User: One methionine on a helix of my target, a nuclease from Alphaproteobacteria, meets several of my minibinder's side chains at once. What surrounds it?

Target: MIALTLIVCLNAAPANCQSENVAFDGSIMQCAMFGQAAAIQHLQGRPKWHLKRYRCDTRRLTDA

Starting binder: SSEAEIRAIIPELLVGFRAKLEQMVRELGPEEGKRRIRKLIRINEKLPSIFVENLREQFGMSKAQAEYVVNEFIEIGKEIA

Predicted structure:
Amino acid sequence: MIALTLIVCLNAAPANCQSENVAFDGSIMQCAMFGQAAAIQHLQGRPKWHLKRYRCDTRRLTDA
Amino acid sequence: SSEAEIRAIIPELLVGFRAKLEQMVRELGPEEGKRRIRKLIRINEKLPSIFVENLREQFGMSKAQAEYVVNEFIEIGKEIA
């Protein structure tokens, strides 16, 4: 299981950002290649936010 | 040595990406599969810097290496779609 970490920011206040974790089903290479598309899918229900960055890790629960 | 490891990873990424796109076309059919590939390409053409930054952080690529991978990614998608 890959941890897809998103940095998302408010459109109205772009300095206001937060970190969100999404599980990605696939390899780390697939997450690197498809992570932006997965992030955009995740944000469909949040039109006031935009993606600033994403990161893929093989992190375990103890690394949270 | 880590430079050599980065250079070896780049062909693996591109081969794996091509294989995954070809699998998508087989599983979804050529019409739906290619439509999804075009959406993927459009996302990465609009903001390639997010993809470039991820490749640099994830694999330690130089800016030039990451830009090469992103450009090849887009070209492979256009070829298949």
């Amino acid at each position: 299981m890959i941890a897809l970490t998103l940095i998302v920011c408010l459109n109205a206040a772009p300095a206001n950002c937060q970190s969100e974790n999404v599980a990605f089903d696939g390899s780390i290479m697939q997450c690197a290649m498809f992570g932006q598309a997965a992030a955009i899918q995740h944000l469909q229900g949040r039109p006031k936010w935009h993606l600033k960055r994403y990161r893929c890790d093989t992190r375990r629960l103890t690394d949270a | 040595s880590s430079e050599a490891e980065i250079r070896a990873i780049i062909p693996e990424l591109l081969v794996g990406f091509r294989a995954k796109l070809e699998q998508m076309v087989r599983e979804l059919g050529p019409e739906e599969g290619k439509r999804r590939i075009r959406k993927l390409i459009r996302i990465n053409e609009k903001l390639p810097s997010i993809f470039v930054e991820n490749l640099r952080e994830q694999f330690g690529m130089s800016k030039a290496q990451a830009e090469y991978v992103v450009n090849e990614f887009i070209e492979i998608g256009k070829e298949i779609a």

Advisor: That is target M33, in a helical patch with M29, A32, F34, Q36, A37 and I40, beside a strand running from L51 to C56. Every structure and binding outcome here is computed from models of the complex, not measured. Each candidate is compared with the parent, the best binder so far, and edited positions are always the binder's.

User: What about F to Y at position 51, with E to Q at position 57? F51 rests on target M33, and E57 forms salt bridges with target R53 and R55.

Advisor: The pair is predicted to be deleterious, so the parent stays. Y51 adds a hydrogen bond to the target's M33 backbone, but Q57 only grazes R55. Losing the salt bridges may outweigh that bond, though neither edit is isolated.

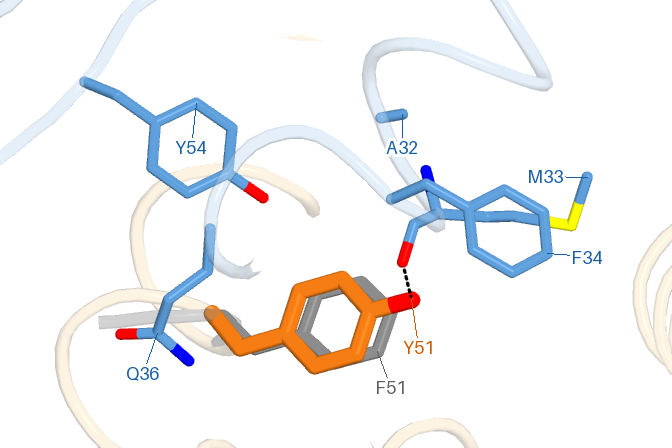
F to Y at position 51 near target M33 and Q36, with the old side chain gray, the new one orange and target residues blue. These views use one predicted model apiece and draw its polar contacts as dashes; only those that persist from model to model count as bonds in the text.

User: And I to Y at position 50, which nestles among target Q36, L51 and Y54?

Advisor: The calculation disfavors it, and it is dropped. No reliable pose emerges, so it is only an inference that the ring is too bulky here.

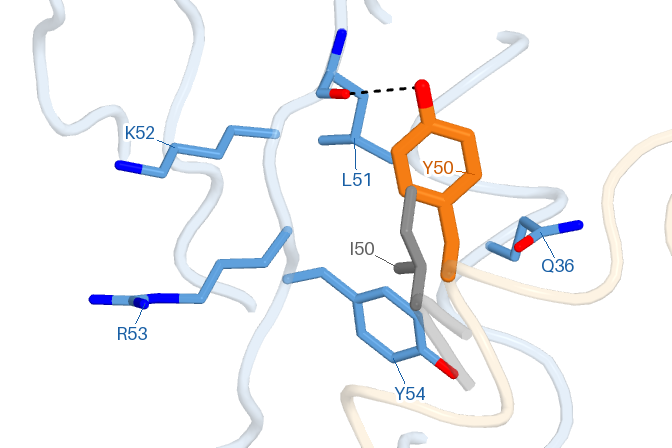
I to Y at position 50, with target Q36, L51 and Y54.

User: E12 touches target M29, and Q58 contacts target C56 and hydrogen-bonds to its backbone. What about E to W at position 12 with Q to F at position 58?

Advisor: This candidate underperforms in silico and is set aside. Its placement is uncertain. Phenylalanine cannot make glutamine's side-chain hydrogen bond, but either edit could be responsible.

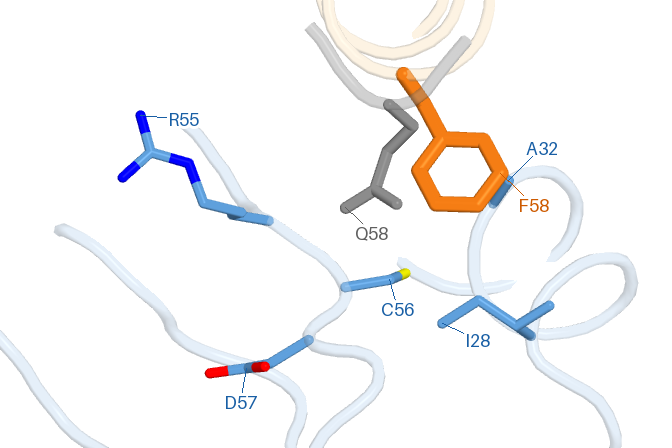
Q to F at position 58, with target R55 and C56.

User: K20 lies against target F34. How does K to R at position 20 fare?

Advisor: It is predicted to be neutral, so lysine stays. Arginine keeps the contact, probably because both offer the ring a long, flexible chain.

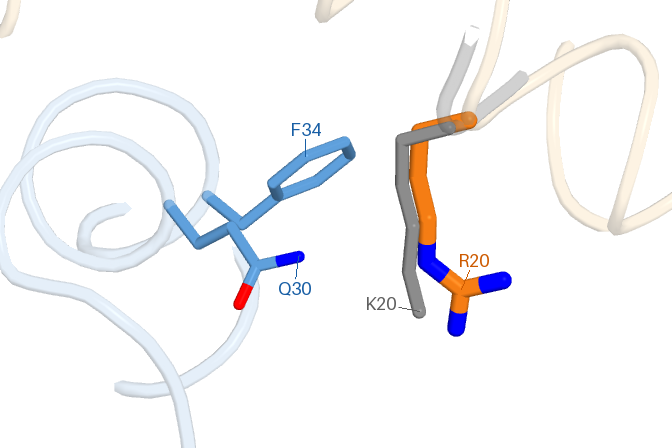
K to R at position 20, with target Q30 and F34.

User: What about L to Q at position 47, a loop residue that only brushes target Q36?

Advisor: It is predicted to bind more tightly and becomes the parent. Q47 makes a hydrogen bond involving backbone with target Q36. A polar residue may suit this loop better than a leucine with little to bury against.

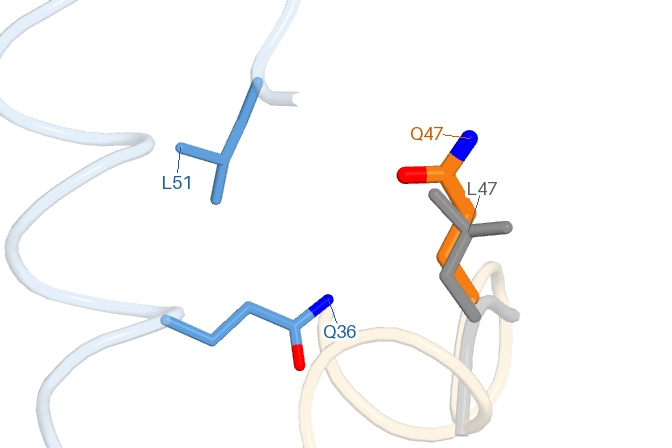
L to Q at position 47, with target Q36 and L51.

User: And I to M at position 43, which sits against target Q36, A37 and I40?

Advisor: By the model, this is much less likely to bind, so isoleucine stays. Methionine misses target A37, and the binder loses both Q47's hydrogen bond and I50's contact with target L51, despite added contact with M29. A compact, branched side chain seems to seat this region better.

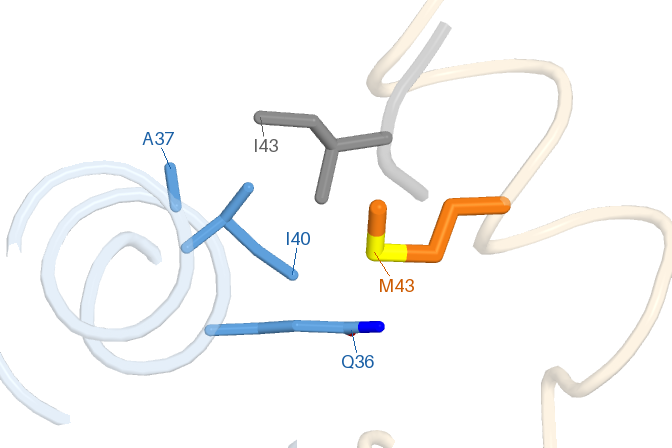
I to M at position 43, with target Q36, A37 and I40.

User: F73 leans on target M33. What does F to H at position 73 do?

Advisor: The calculation favors it, and it carries forward. Histidine keeps the contact and hydrogen-bonds to the target's M33 backbone. Binder L13 and V69 also reach that methionine, and E12 meets target M29. The smaller, polar ring may let its neighbors settle closer.

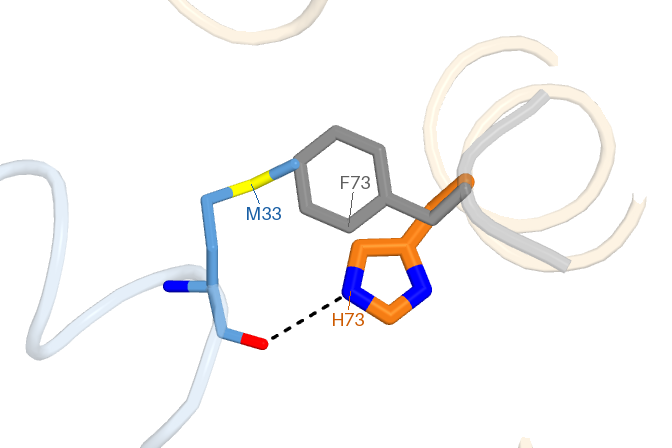
F to H at position 73, with target M33.

User: On this parent, what about K to R at position 20, still against target F34?

Advisor: Again the prediction is neutral, and lysine remains. Arginine makes the same contact, suggesting the two are interchangeable here.

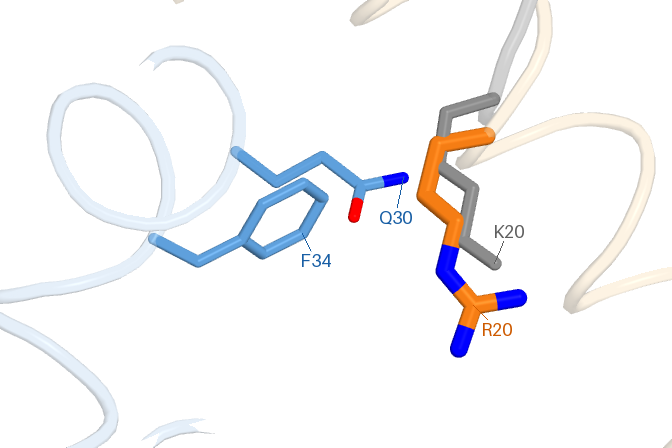
K to R at position 20 on the new parent, with target Q30 and F34.

User: Take F to N at position 59 with H to I at position 73. F59 covers target A32, while H73 touches target M33 and bonds to its backbone.

Advisor: Predicted binding is far weaker, so neither is kept. N59 only skims target M29 and A32, and I73 touches M33 without the bond. Binder N44 gains a bond to target Q36, but E12 and V69 lose their contacts. Thinner hydrophobic cover is a plausible cause, though the edits cannot be separated.

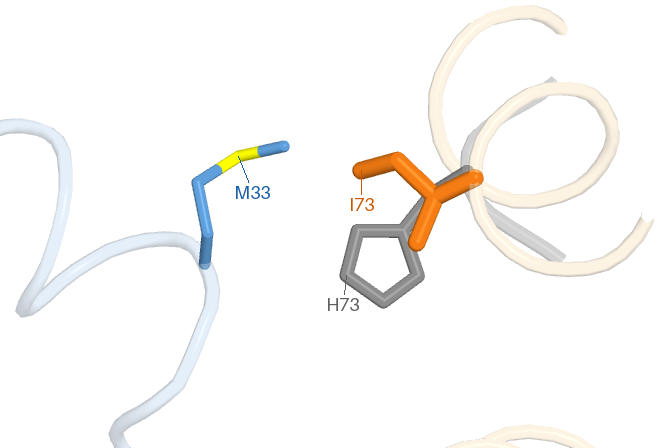
H to I at position 73, with target M33.

User: What about L to M at position 13 with K to R at position 39? L13 touches target M29 and M33, while K39 grazes target Q44.

Advisor: The pair is predicted to be neutral, leaving the parent unchanged. M13 keeps only target M29, R39 lightly brushes A37, I40, Q41 and Q44, and binder N44 bonds to target Q36. Small gains and losses may cancel.

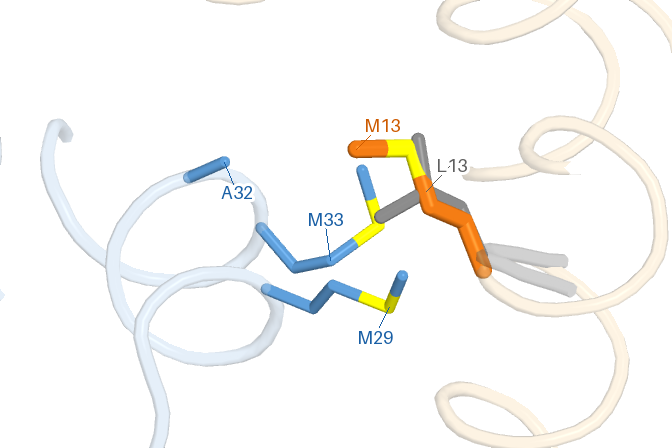
L to M at position 13, with target M29, A32 and M33.

User: And V to Y at position 69, another neighbor of target M33?

Advisor: The calculation sees little difference, so valine stays. Tyrosine hardly reaches the methionine, and binder I50 and F51 lose contact with target K52 and M33, respectively. The contacts don't explain why this costs so little.

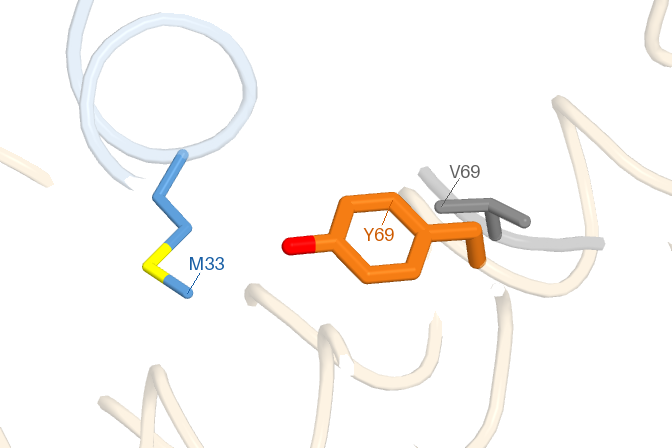
V to Y at position 69, with target M33.

User: What happens with K to Y at position 20, where the lysine meets target F34?

Advisor: It underperforms badly in silico and is discarded. Tyrosine still touches target F34, but binder E12 leaves target M29. A rigid ring may shift the first helix where flexible, positively charged lysine and arginine fit.

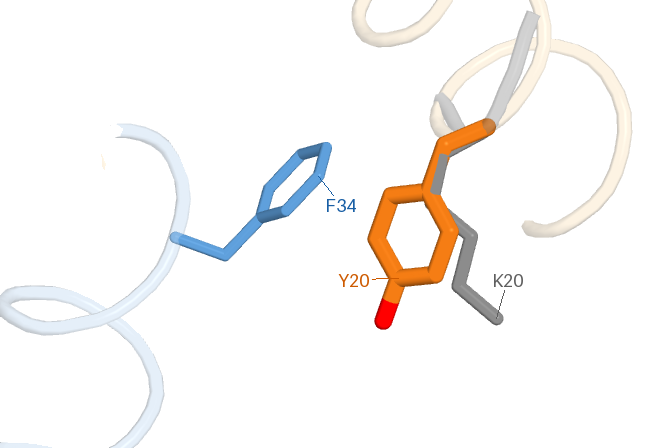
K to Y at position 20 beside target F34, with the old binder laid onto the new pose.

User: Consider E to G at position 12 with I to Q at position 50. E12 touches target M29, and I50 contacts target Q36, L51, K52 and Y54.

Advisor: This candidate is far less likely to bind, by the model, and the parent stands. There is no dependable pose to inspect. Glycine can destabilize a helix and glutamine makes a hydrophobic contact polar, so either could contribute.

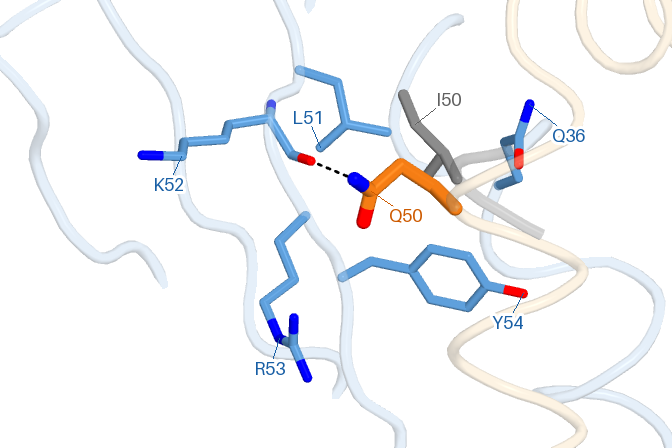
I to Q at position 50, with target Q36, L51, K52 and Y54.

User: And F to W at position 17 with F to A at position 51? F17 spans target M33 and F34, while F51 touches M33 and has a backbone hydrogen bond with target Q36.

Advisor: The pair is strongly disfavored by the calculation and dropped. W17 keeps both contacts, but A51 merely grazes target Q36 and Y54. Binder L40 and F59 gain contacts, while E12 and L21 lose theirs and H73 loses its bond. Alanine may leave a hollow, or tryptophan may crowd its neighbors.

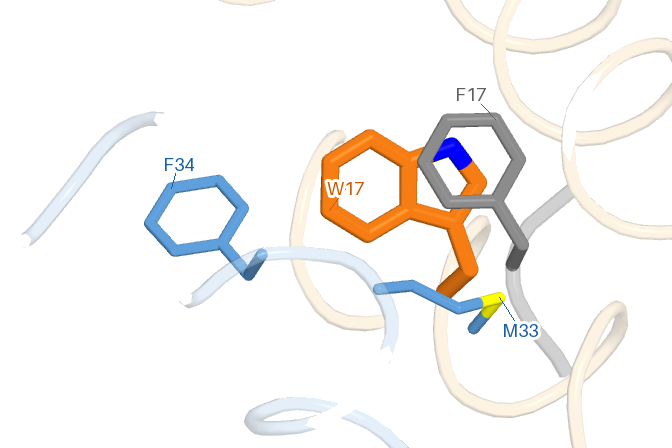
F to W at position 17, with target M33 and F34.

User: What about N to A at position 44 with I to D at position 50? N44 brushes target Q36, and I50 lies between Q36 and the target's strand.

Advisor: They are predicted to be highly deleterious, so the parent stays. The model cannot place this binder with confidence. Burying aspartate's charge would be costly, although the alanine may also matter.

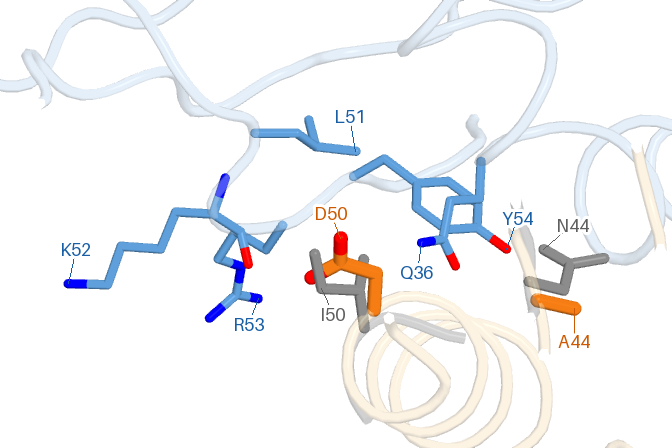
I to D at position 50 and N to A at position 44, laid onto the earlier pose, with target Q36, L51 and Y54.

User: And K to G at position 20, the lysine beside target F34?

Advisor: Glycine is predicted to bind more weakly and is not kept. It makes no lasting target contact, though binder L40 gains target A37. Together, the variants here suggest that a long, flexible side chain serves best.

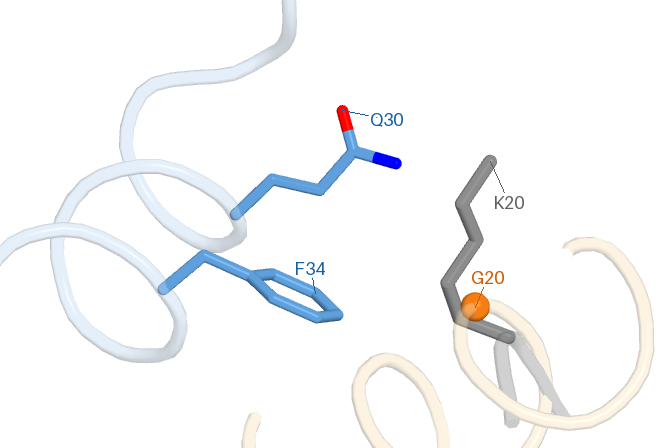
K to G at position 20, with target Q30 and F34.

User: How about I to M at position 43 together with I to Y at position 50? I43 touches target Q36, A37 and I40, and I50 touches Q36 and the strand.

Advisor: This combination falls far below the parent in silico and is dropped. No trustworthy pose results. Each edit was disfavored alone on an earlier parent, and neither appears to rescue the other.

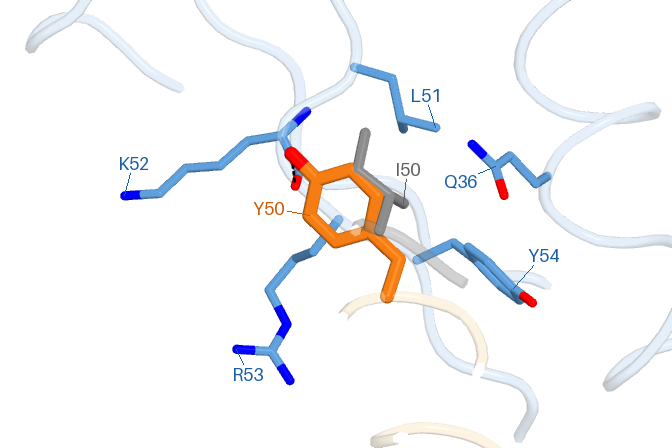
I to Y at position 50, with target Q36, L51 and Y54.

User: What about G to A at position 33 with V to A at position 70? Neither binder residue has a steady target contact.

Advisor: The pair is predicted to bind much more tightly and becomes the parent. Neither alanine holds a target contact. Binder L40 gains target A37, N54's hydrogen bond moves from the backbone of target Y54 to its side chain, and H73 loses its bond. Alanine favors helices, so the edits may steady or repack the binder, but their separate effects are unknown.

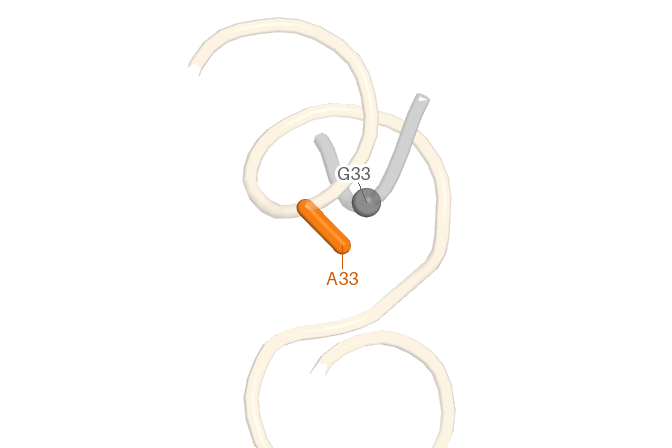
G to A at binder position 33, with no target residue close enough to draw.

User: And N to I at position 54, which rests against target Y54 and hydrogen-bonds to it?

Advisor: The calculation strongly disfavors it, so asparagine stays. Isoleucine touches target A32, Y54 and R55, but its side chain cannot hydrogen-bond. Binder Q47 and F51 also lose their backbone bonds with target Q36, though N44 gains a bond there. Extra hydrophobic contact apparently cannot replace this polar network.

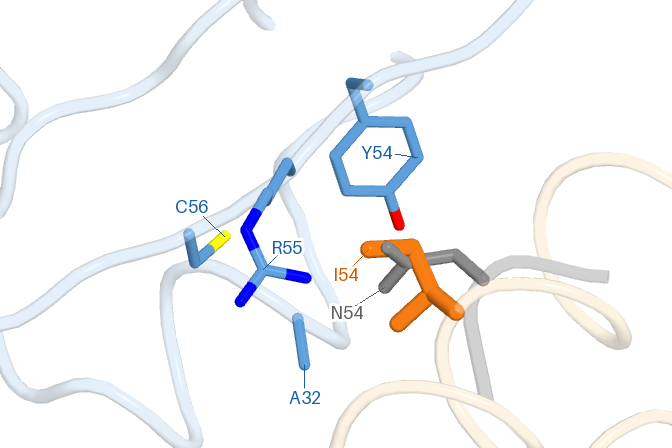
N to I at position 54, with target A32, Y54 and R55.

User: Which design is best overall, and what does this target want?

Advisor: The best carries L to Q at position 47, F to H at position 73, G to A at position 33 and V to A at position 70. It far outperforms the start in silico, with a confidently modelled interface.

Final binder: SSEAEIRAIIPELLVGFRAKLEQMVRELGPEEAKRRIRKLIRINEKQPSIFVENLREQFGMSKAQAEYVANEHIEIGKEIA

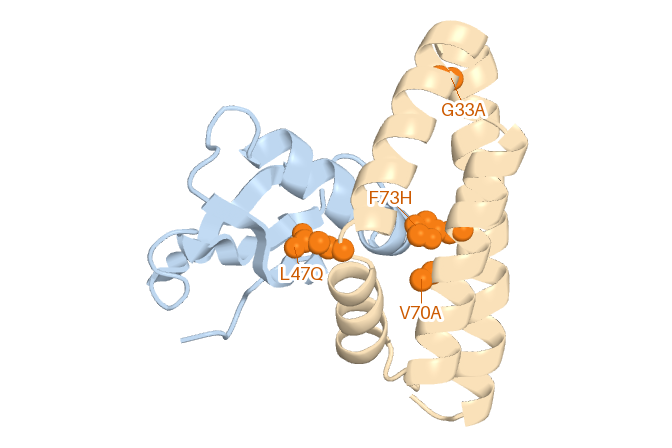
The final complex, target pale blue and binder pale orange, with side chains that differ from the start as orange spheres.

The predictions favor hydrophobic cover over target M29, A32, M33 and F34, supplied by binder L13, F17, L21, L40, F51, F59 and V69, though most were not varied alone. They favor histidine at position 73, even though its hydrogen bond does not persist, and lysine or arginine at 20. Around target Q36, they prefer branched isoleucines at 43 and 50 and glutamine at 47.

Along the target's strand, the favored design offers polar partners: N54 for target Y54, E57 for R53 and R55, and Q58 for the C56 backbone. Away from the interface, the calculation favors alanines at binder positions 33 and 70 as a pair. It argues against tyrosine or glycine at 20, methionine at 43, tyrosine at 50 and isoleucine at 54 and, less certainly, against glutamine or aspartate at 50.